Side-chain swaps in a minibinder against an actinomycete ester cyclase

The target is an ester cyclase from Actinomycetes, with the sequence: MADEVQEMLAPLEERPPDAAQQVLEVAIGIAKVFGELDEEAAHRYIAPDFVDHEASEGVGGGPEGYLATARYMRSAFSDARWQVDDFISEGDKFACRVTFSGRHTGDFLGVPPTGKEFEIQHLHFYRVENGQAVEHWGARDELTLLRELGLFAPEHVTPADAAEAQA

The starting design is an 85-residue helical minibinder: DIIDLFFDFARLVARHLERSKDPEERERLTAAFNSFQRQFAIAAMNAASDSSDNSDGDGDDDDEKSMEEAMEEFMAFVSQFFFNH

This is the structural model for those sequences.
Amino acid sequence: MADEVQEMLAPLEERPPDAAQQVLEVAIGIAKVFGELDEEAAHRYIAPDFVDHEASEGVGGGPEGYLATARYMRSAFSDARWQVDDFISEGDKFACRVTFSGRHTGDFLGVPPTGKEFEIQHLHFYRVENGQAVEHWGARDELTLLRELGLFAPEHVTPADAAEAQA
Amino acid sequence: DIIDLFFDFARLVARHLERSKDPEERERLTAAFNSFQRQFAIAAMNAASDSSDNSDGDGDDDDEKSMEEAMEEFMAFVSQFFFNH
Repeated sequence: MADEVQEMLAPLEERPPDAAQQVLEVAIGIAKVFGELDEEAAHRYIAPDFVDHEASEGVGGGPEGYLATARYMRSAFSDARWQVDDFISEGDKFACRVTFSGRHTGDFLGVPPTGKEFEIQHLHFYRVENGQAVEHWGARDELTLLRELGLFAPEHVTPADAAEAQA
Repeated sequence: DIIDLFFDFARLVARHLERSKDPEERERLTAAFNSFQRQFAIAAMNAASDSSDNSDGDGDDDDEKSMEEAMEEFMAFVSQFFFNH
């Protein structure tokens, strides 16, 4: 039994990492960057020509642009936590669903700190080449964020509600 | 390392699925494998994000699956699939 497993694994141990393994290793590296501001992981797992389609105007690409965004989020929100709730991958791409939480203790997009706690969802989508992230798209539930920070009412505005109001 | 080991066994599962001639078995086993890969990836990413200390008085520690737990479940699947049937 143990010898059979060892025999089955021996040829596989000599193979280079496949695309699925590279994608997961990049995903783990990305988690170190946004979770801990790990600069070594950023330069290892984010390509120099990395394009972030979610980045604000004026934020450059590459690992430095990604780090700048991560630092900004931590400057605005204390006790920041990114909990990965779901992960999918296929080919050279992966996506994850993340619960982002924290407390609004710094400036965020010109809004002074409110001191309020929040918990919202993010969706993130990445493309990977040669063991590095080369492209990113993201969607953040900023409307819920604004509500939880006390900057919006009513609490149940939906696309259906908005369409009805326009009519 | 545990990530390398996971992918070594993942390649074994993939090889078997390529050779399977039963479409219903292949579909079922592919879904099971995808579920284990998903669970392992979630655990690995959360472990990598470890500045989020979950030990501060948490009463909800039963909901998170560690990489070790995800790997044990995967190995049980692999063992039952290859060695105990």

The site comprises the target's N-terminal helices and neighboring strands. Binder helix 1 lies along target Leu9, Leu12, Gln21 and Leu24. Helix 2 crosses target Ile28 and Ala31 and the strand from Val84 to Phe87, while helix 3 meets target Met1, Val5 and Met8. All structures and binding outcomes here are computed, not measured. Each variant carries two swaps in the binder and is compared with the incumbent, the best design so far.

The first variant changes phenylalanine 7 to leucine and alanine 48 to glycine. In helix 1, Phe7 rests on target Ala20, Gln21 and Leu24; in helix 2, Ala48 meets target Ile28 and Lys32. We would expect binding to be weaker than the incumbent's, so the starting design stays. Leu7 trades target Ala20 for Glu25, and Gly48 only grazes the surface. Glycine removes a packing methyl group and tends to loosen helices, which may explain the loss, although the leucine could contribute.

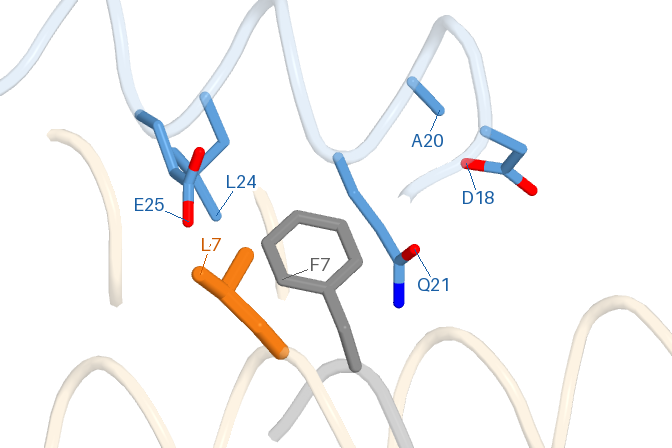
Phenylalanine 7 to leucine beside target Ala20, Gln21, Leu24 and Glu25, with the old side chain gray, the new one orange and target residues blue. Throughout, dashed lines are the polar contacts of just the one model drawn; the text follows the consensus of the predictions, so the two can differ.

The next variant changes arginine 15 to glutamate and glutamine 37 to phenylalanine. Binder Arg15, in helix 1, sits near the target's own Arg15, and Gln37, in helix 2, just brushes target Ser89. Predicted affinity climbs, and this variant becomes the incumbent. Glu15 forms a salt bridge with target Arg15, and Phe37 lies against target Ala20, Leu24 and Phe87. Turning repulsion into attraction and covering a nonpolar patch are both plausible gains, but their shares cannot be separated.

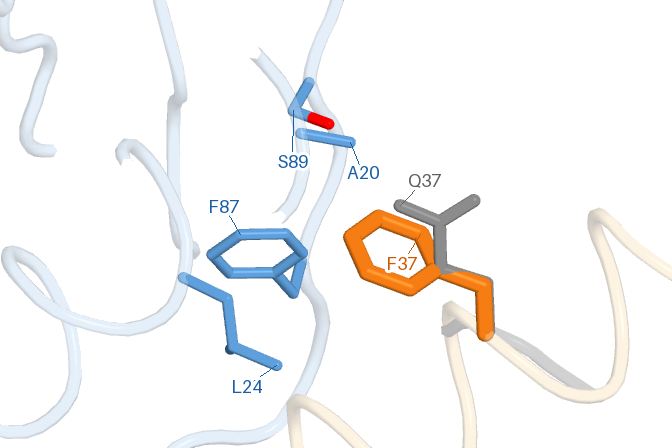
Glutamine 37 to phenylalanine, with target Ala20, Leu24, Phe87 and Ser89.

On this new background, isoleucine 42 and alanine 48 are each changed to aspartate. Ile42, in helix 2, contacts target Val84 and Asp86, and Ala48 contacts target Lys32. The pair seems to hurt modelled binding and is dropped. The binder shifts, with Asp42 and Asp48 forming salt bridges to target Arg81 and Arg74, respectively. Binder Arg38 loses its bridge to target Asp86, and binder Phe40 leaves target Leu24. The new charge pairs apparently fail to repay the contacts given up.

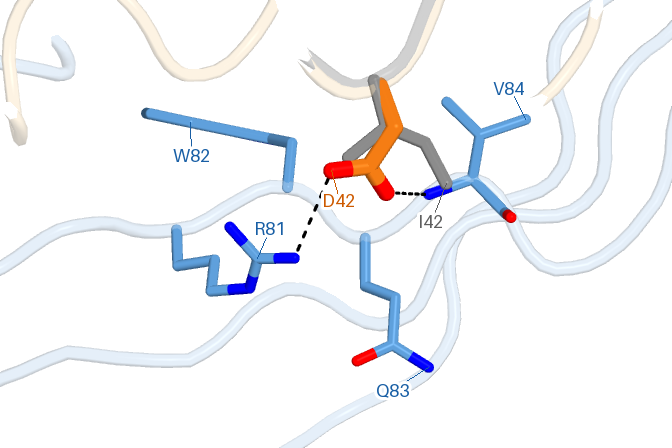
Isoleucine 42 to aspartate near target Arg81, Trp82, Gln83 and Val84, with the old binder laid onto the new pose.

Another variant changes aspartate 8 to asparagine and serine 49 to alanine. Asp8, in helix 1, touches target Leu9 and lies near the like-charged Glu13; Ser49, in helix 2, touches target Ala31. Expected binding is on par with the incumbent's, which is retained. Asn8 meets target Leu12 and Glu13, and Ala49 keeps the serine's contact. The repulsion may be mild, or its relief may be offset by binder Phe37 losing target Leu24.

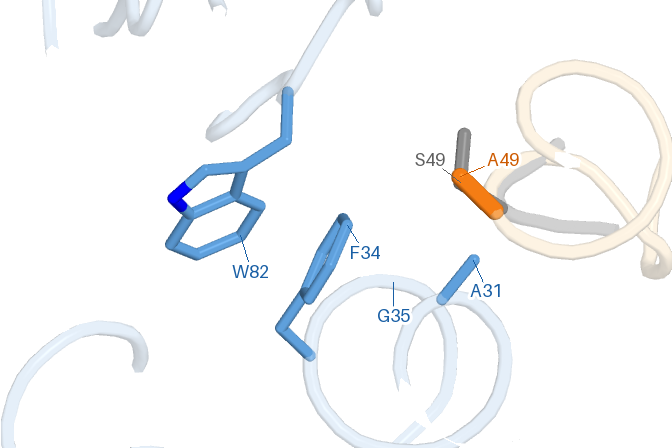
Serine 49 to alanine, with target Ala31, Phe34, Gly35 and Trp82.

Histidine 16 to isoleucine is then paired with asparagine 46 to threonine. His16, in helix 1, has no stable target contact, while Asn46, in helix 2, hydrogen-bonds to the backbone of target Val84. Predicted affinity is preserved, and the incumbent stands. Ile16 also makes no lasting contact, and Thr46 bonds to target Gln83 instead. One small polar residue seems able to replace another along this strand.

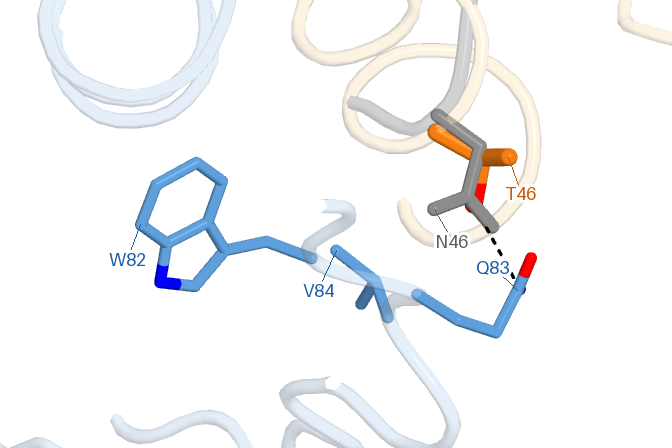
Asparagine 46 to threonine, with target Trp82, Gln83 and Val84.

The following variant changes phenylalanine 9 to methionine and serine 49 to valine. Phe9, in helix 1, lies on target Val5 and Leu9, and Ser49 on target Ala31. The pair appears neutral for modelled binding and is not kept. Met9 has no consistent partner, whereas Val49 reaches target Phe34 as well as Ala31. A loss and a gain may cancel, or both may be small.

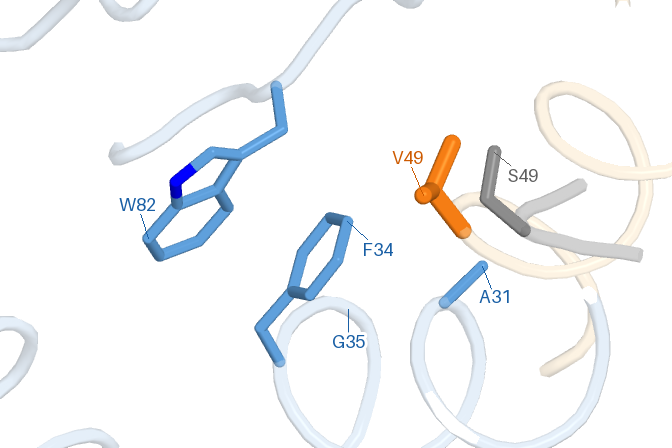
Serine 49 to valine, with target Ala31, Phe34, Gly35 and Trp82.

Next come isoleucine 3 to histidine and aspartate 8 to histidine, both in helix 1. Ile3 touches target Ile28, and Asp8 sits by target Leu9 and Glu13. We would expect binding to be much weaker than the incumbent's, and neither swap is kept. The binder moves: His3 meets target Ala139, His8 has no regular partner, and binder Arg11 loses its hydrogen bond to target Gln21. A polar ring may suit the nonpolar surroundings of position 3 poorly, but neither histidine is tested alone.

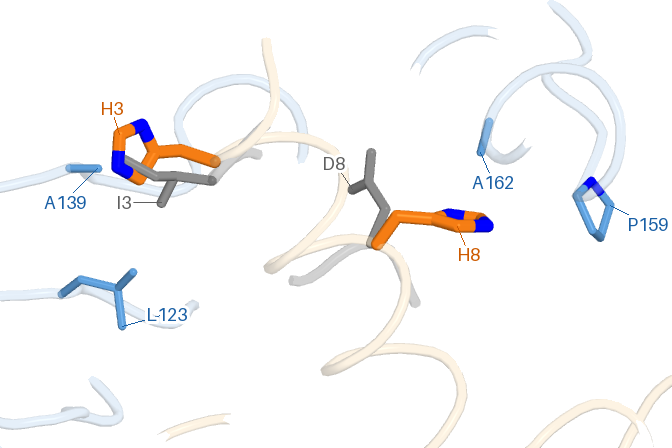
Isoleucine 3 and aspartate 8 to histidine, with target Leu123, Ala139, Pro159 and Ala162 and the old binder laid onto the new pose.

Within helix 2, arginine 38 to aspartate is combined with methionine 45 to tyrosine. Arg38 forms a salt bridge with target Asp86, and Met45 sits among target Ala27, Ala31, Val84 and Phe87. Predicted affinity falls steeply, so the incumbent remains. The pose shifts, Asp38 makes only glancing contact with target Phe87, and Tyr45 adds target Cys96 to the methionine's partners. The lost bridge is a likely cost, and the rigid tyrosine may also crowd a pocket that flexible methionine fits.

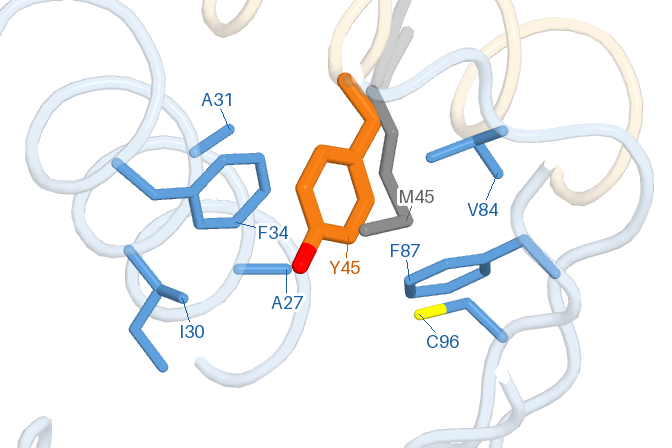
Methionine 45 to tyrosine among target Ala27, Ile30, Ala31, Phe34, Val84, Phe87 and Cys96.

A further variant changes arginine 38 to phenylalanine and alanine 48 to methionine, residues that contact target Asp86 and Lys32, respectively. This seems to hurt modelled binding severely, and it is set aside. Phe38 lies against target Phe87 and Ile88, and Met48 against target Ile28 and Lys32. Both variants that replace Arg38 fare badly, which suggests that nonpolar contact cannot substitute for its salt bridge, though each carries a second swap.

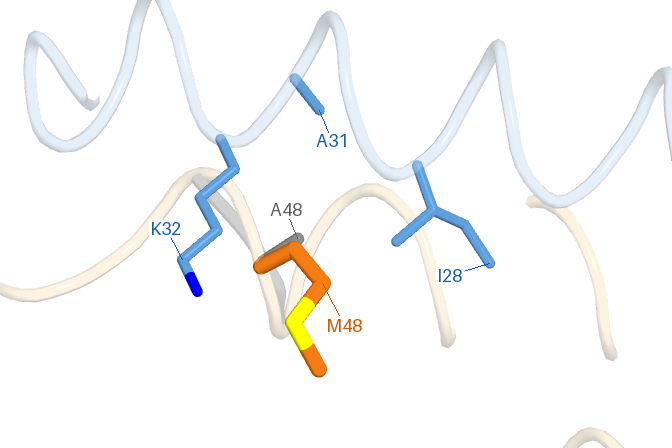
Alanine 48 to methionine, with target Ile28, Ala31 and Lys32.

Arginine 11 to serine is tried with phenylalanine 37 to tyrosine. Arg11, in helix 1, touches target Leu12 and hydrogen-bonds to Gln21; Phe37 covers target Ala20, Leu24 and Phe87. Binding is expected to match the incumbent's, and the swaps are not adopted. Ser11 touches target Pro16, while Tyr37 keeps the ring's contacts and hydrogen-bonds to the backbone of target Ala20. Either ring seems to fit, and the added bond may compensate for the one lost.

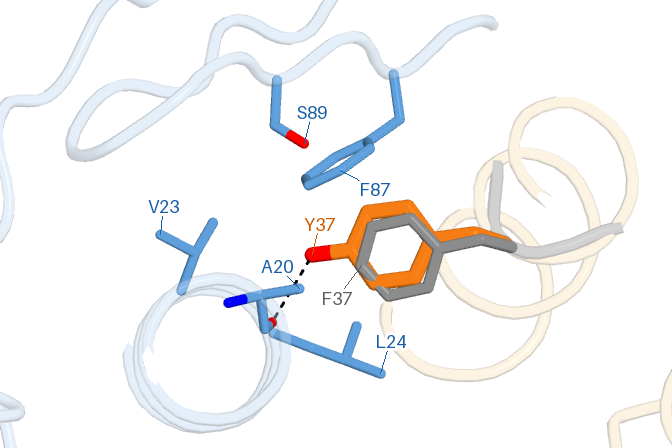
Phenylalanine 37 to tyrosine, with target Ala20, Val23, Leu24, Phe87 and Ser89 and the old binder laid onto the new pose.

The next pair is alanine 44 to aspartate and serine 52 to arginine. Ala44, in helix 2, faces target Ile28, and Ser52, in the following loop, skims target Glu36. Predicted affinity drops sharply, and the incumbent holds. The variant cannot be placed reliably on the target, so no new contacts can be assigned. Burying a carboxylate against isoleucine is a plausible cause, although the arginine cannot be excluded.

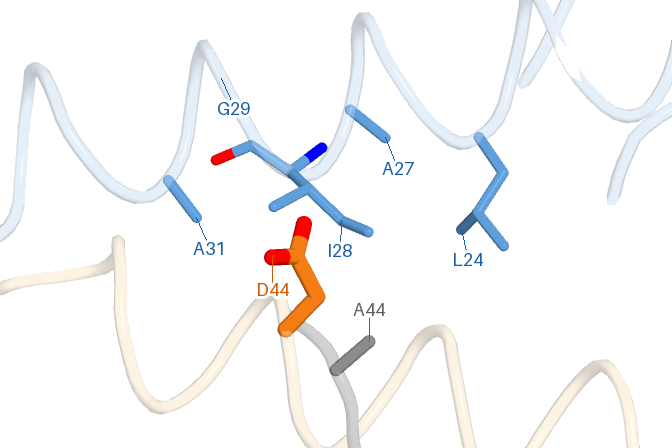
Alanine 44 to aspartate near target Leu24, Ala27, Ile28, Gly29 and Ala31, with the variant laid onto the earlier design's pose.

Back in helix 1, aspartate 8 to alanine accompanies phenylalanine 9 to valine. Asp8 neighbors target Leu9 and Glu13, and Phe9 contacts target Val5 and Leu9. Modelled binding looks essentially unchanged, and the incumbent stays. Ala8 touches target Leu12 and Glu13, and Val9 retains only target Leu9. Together with the earlier swaps here, this suggests that neither the charge at position 8 nor the ring at position 9 is essential.

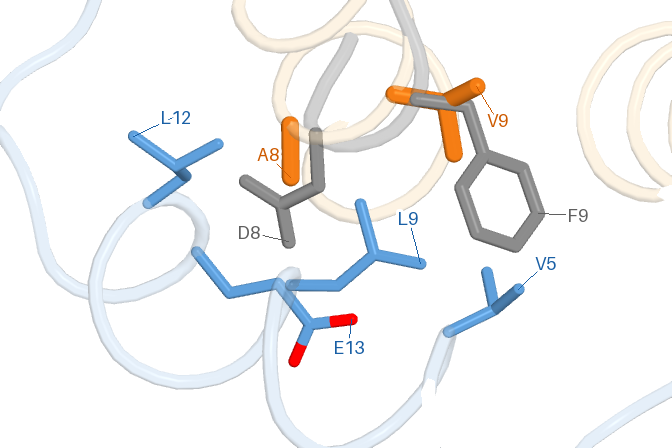
Aspartate 8 to alanine and phenylalanine 9 to valine, with target Val5, Leu9, Leu12 and Glu13.

Another variant changes phenylalanine 7 to asparagine and serine 49 to leucine. Phe7 rests on target Ala20, Gln21 and Leu24, and Ser49 on target Ala31. We would expect binding to be stronger than the incumbent's, and both swaps are carried forward. Asn7 touches target Gln21 and hydrogen-bonds to Glu25, while binder Phe6 and Phe33 take up target Leu24 and Ala20, respectively. Leu49 reaches target Trp82, which alanine and valine did not. The longer reach and the new polar bond, unavailable to leucine at position 7, may both contribute.

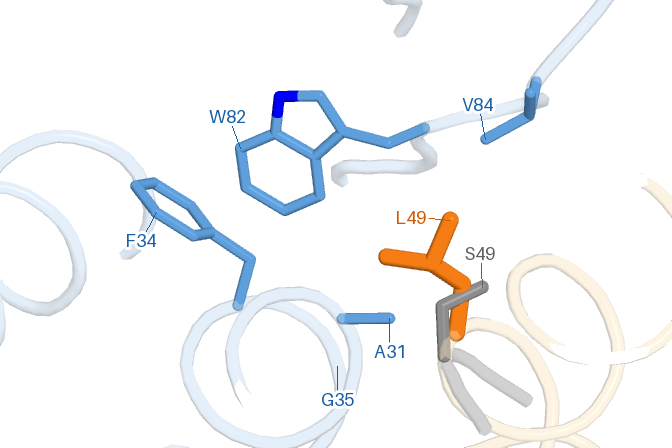
Serine 49 to leucine, with target Ala31, Phe34, Gly35, Trp82 and Val84.

From this incumbent, serine 52 to glycine is paired with methionine 67 to isoleucine. Ser52 lightly touches target Gly35 and Glu36, and Met67, in helix 3, has no persistent target contact. Predicted affinity falls a long way, and the variant is discarded. Neither position changes partners, although binder Arg11 loses its bond to target Gln21 and binder Phe37 leaves target Ser89. The contacts do not explain so large a loss.

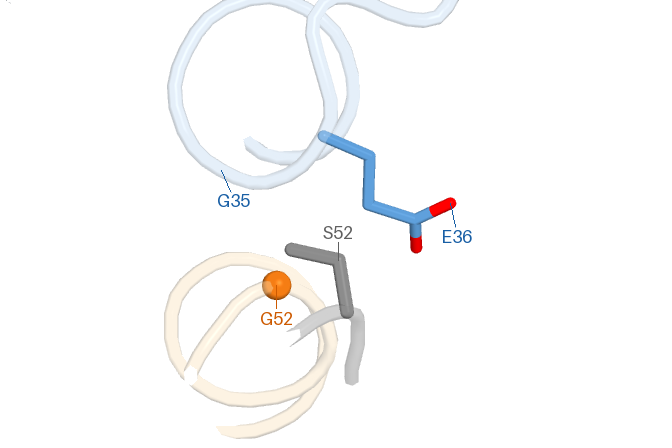
Serine 52 to glycine, with target Gly35 and Glu36.

Alanine 44 to glutamate is then combined with valine 78 to tyrosine. Ala44 faces target Ile28, and Val78, in helix 3, grazes target Met8. The pair seems to hurt modelled binding badly, leaving the incumbent in place. Glu44 still lies against target Ile28, Tyr78 settles on target Met8, and binder Phe9 loses target Val5 and Leu9. As with aspartate, a charge at position 44 probably suits this nonpolar surface poorly, though the bulky tyrosine may share responsibility.

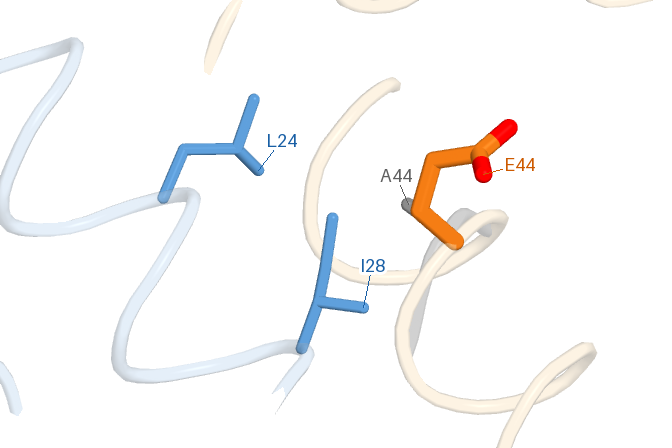
Alanine 44 to glutamate, with target Leu24 and Ile28.

The best design overall carries Asn7, Glu15, Phe37 and Leu49. It is predicted to bind far better than the start, with a confidently modelled interface, and its sequence is: DIIDLFNDFARLVAEHLERSKDPEERERLTAAFNSFFRQFAIAAMNAALDSSDNSDGDGDDDDEKSMEEAMEEFMAFVSQFFFNH

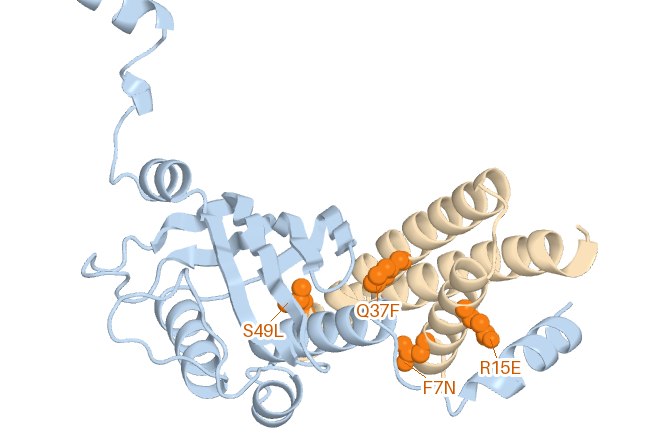
The final complex, with the target pale blue, the binder pale orange and side chains that differ from the start as orange spheres.

Although every swap was assessed in a pair, the predictions favor a nonpolar center on binder helix 2. They support an aromatic ring at position 37 over target Ala20, Leu24 and Phe87, isoleucine at 42 and methionine at 45 against target Val84, alanines at 44 and 48 beside target Ile28 and Ala31, and leucine at 49 reaching target Trp82. Around this center they favor matched polar groups: binder Arg38 with target Asp86, binder Glu15 with target Arg15, binder Asn7 with target Glu25, and a small hydrogen-bonding residue at 46. Binder positions 8, 9, 11 and 16 appear to accept some substitution. The predictions argue most consistently against acidic residues at 44 and against removing Arg38. More tentatively, they discourage histidine at 3, aspartate at 42, tyrosine at 45 or 78, and replacing binder Ala48, Ser52 or Met67.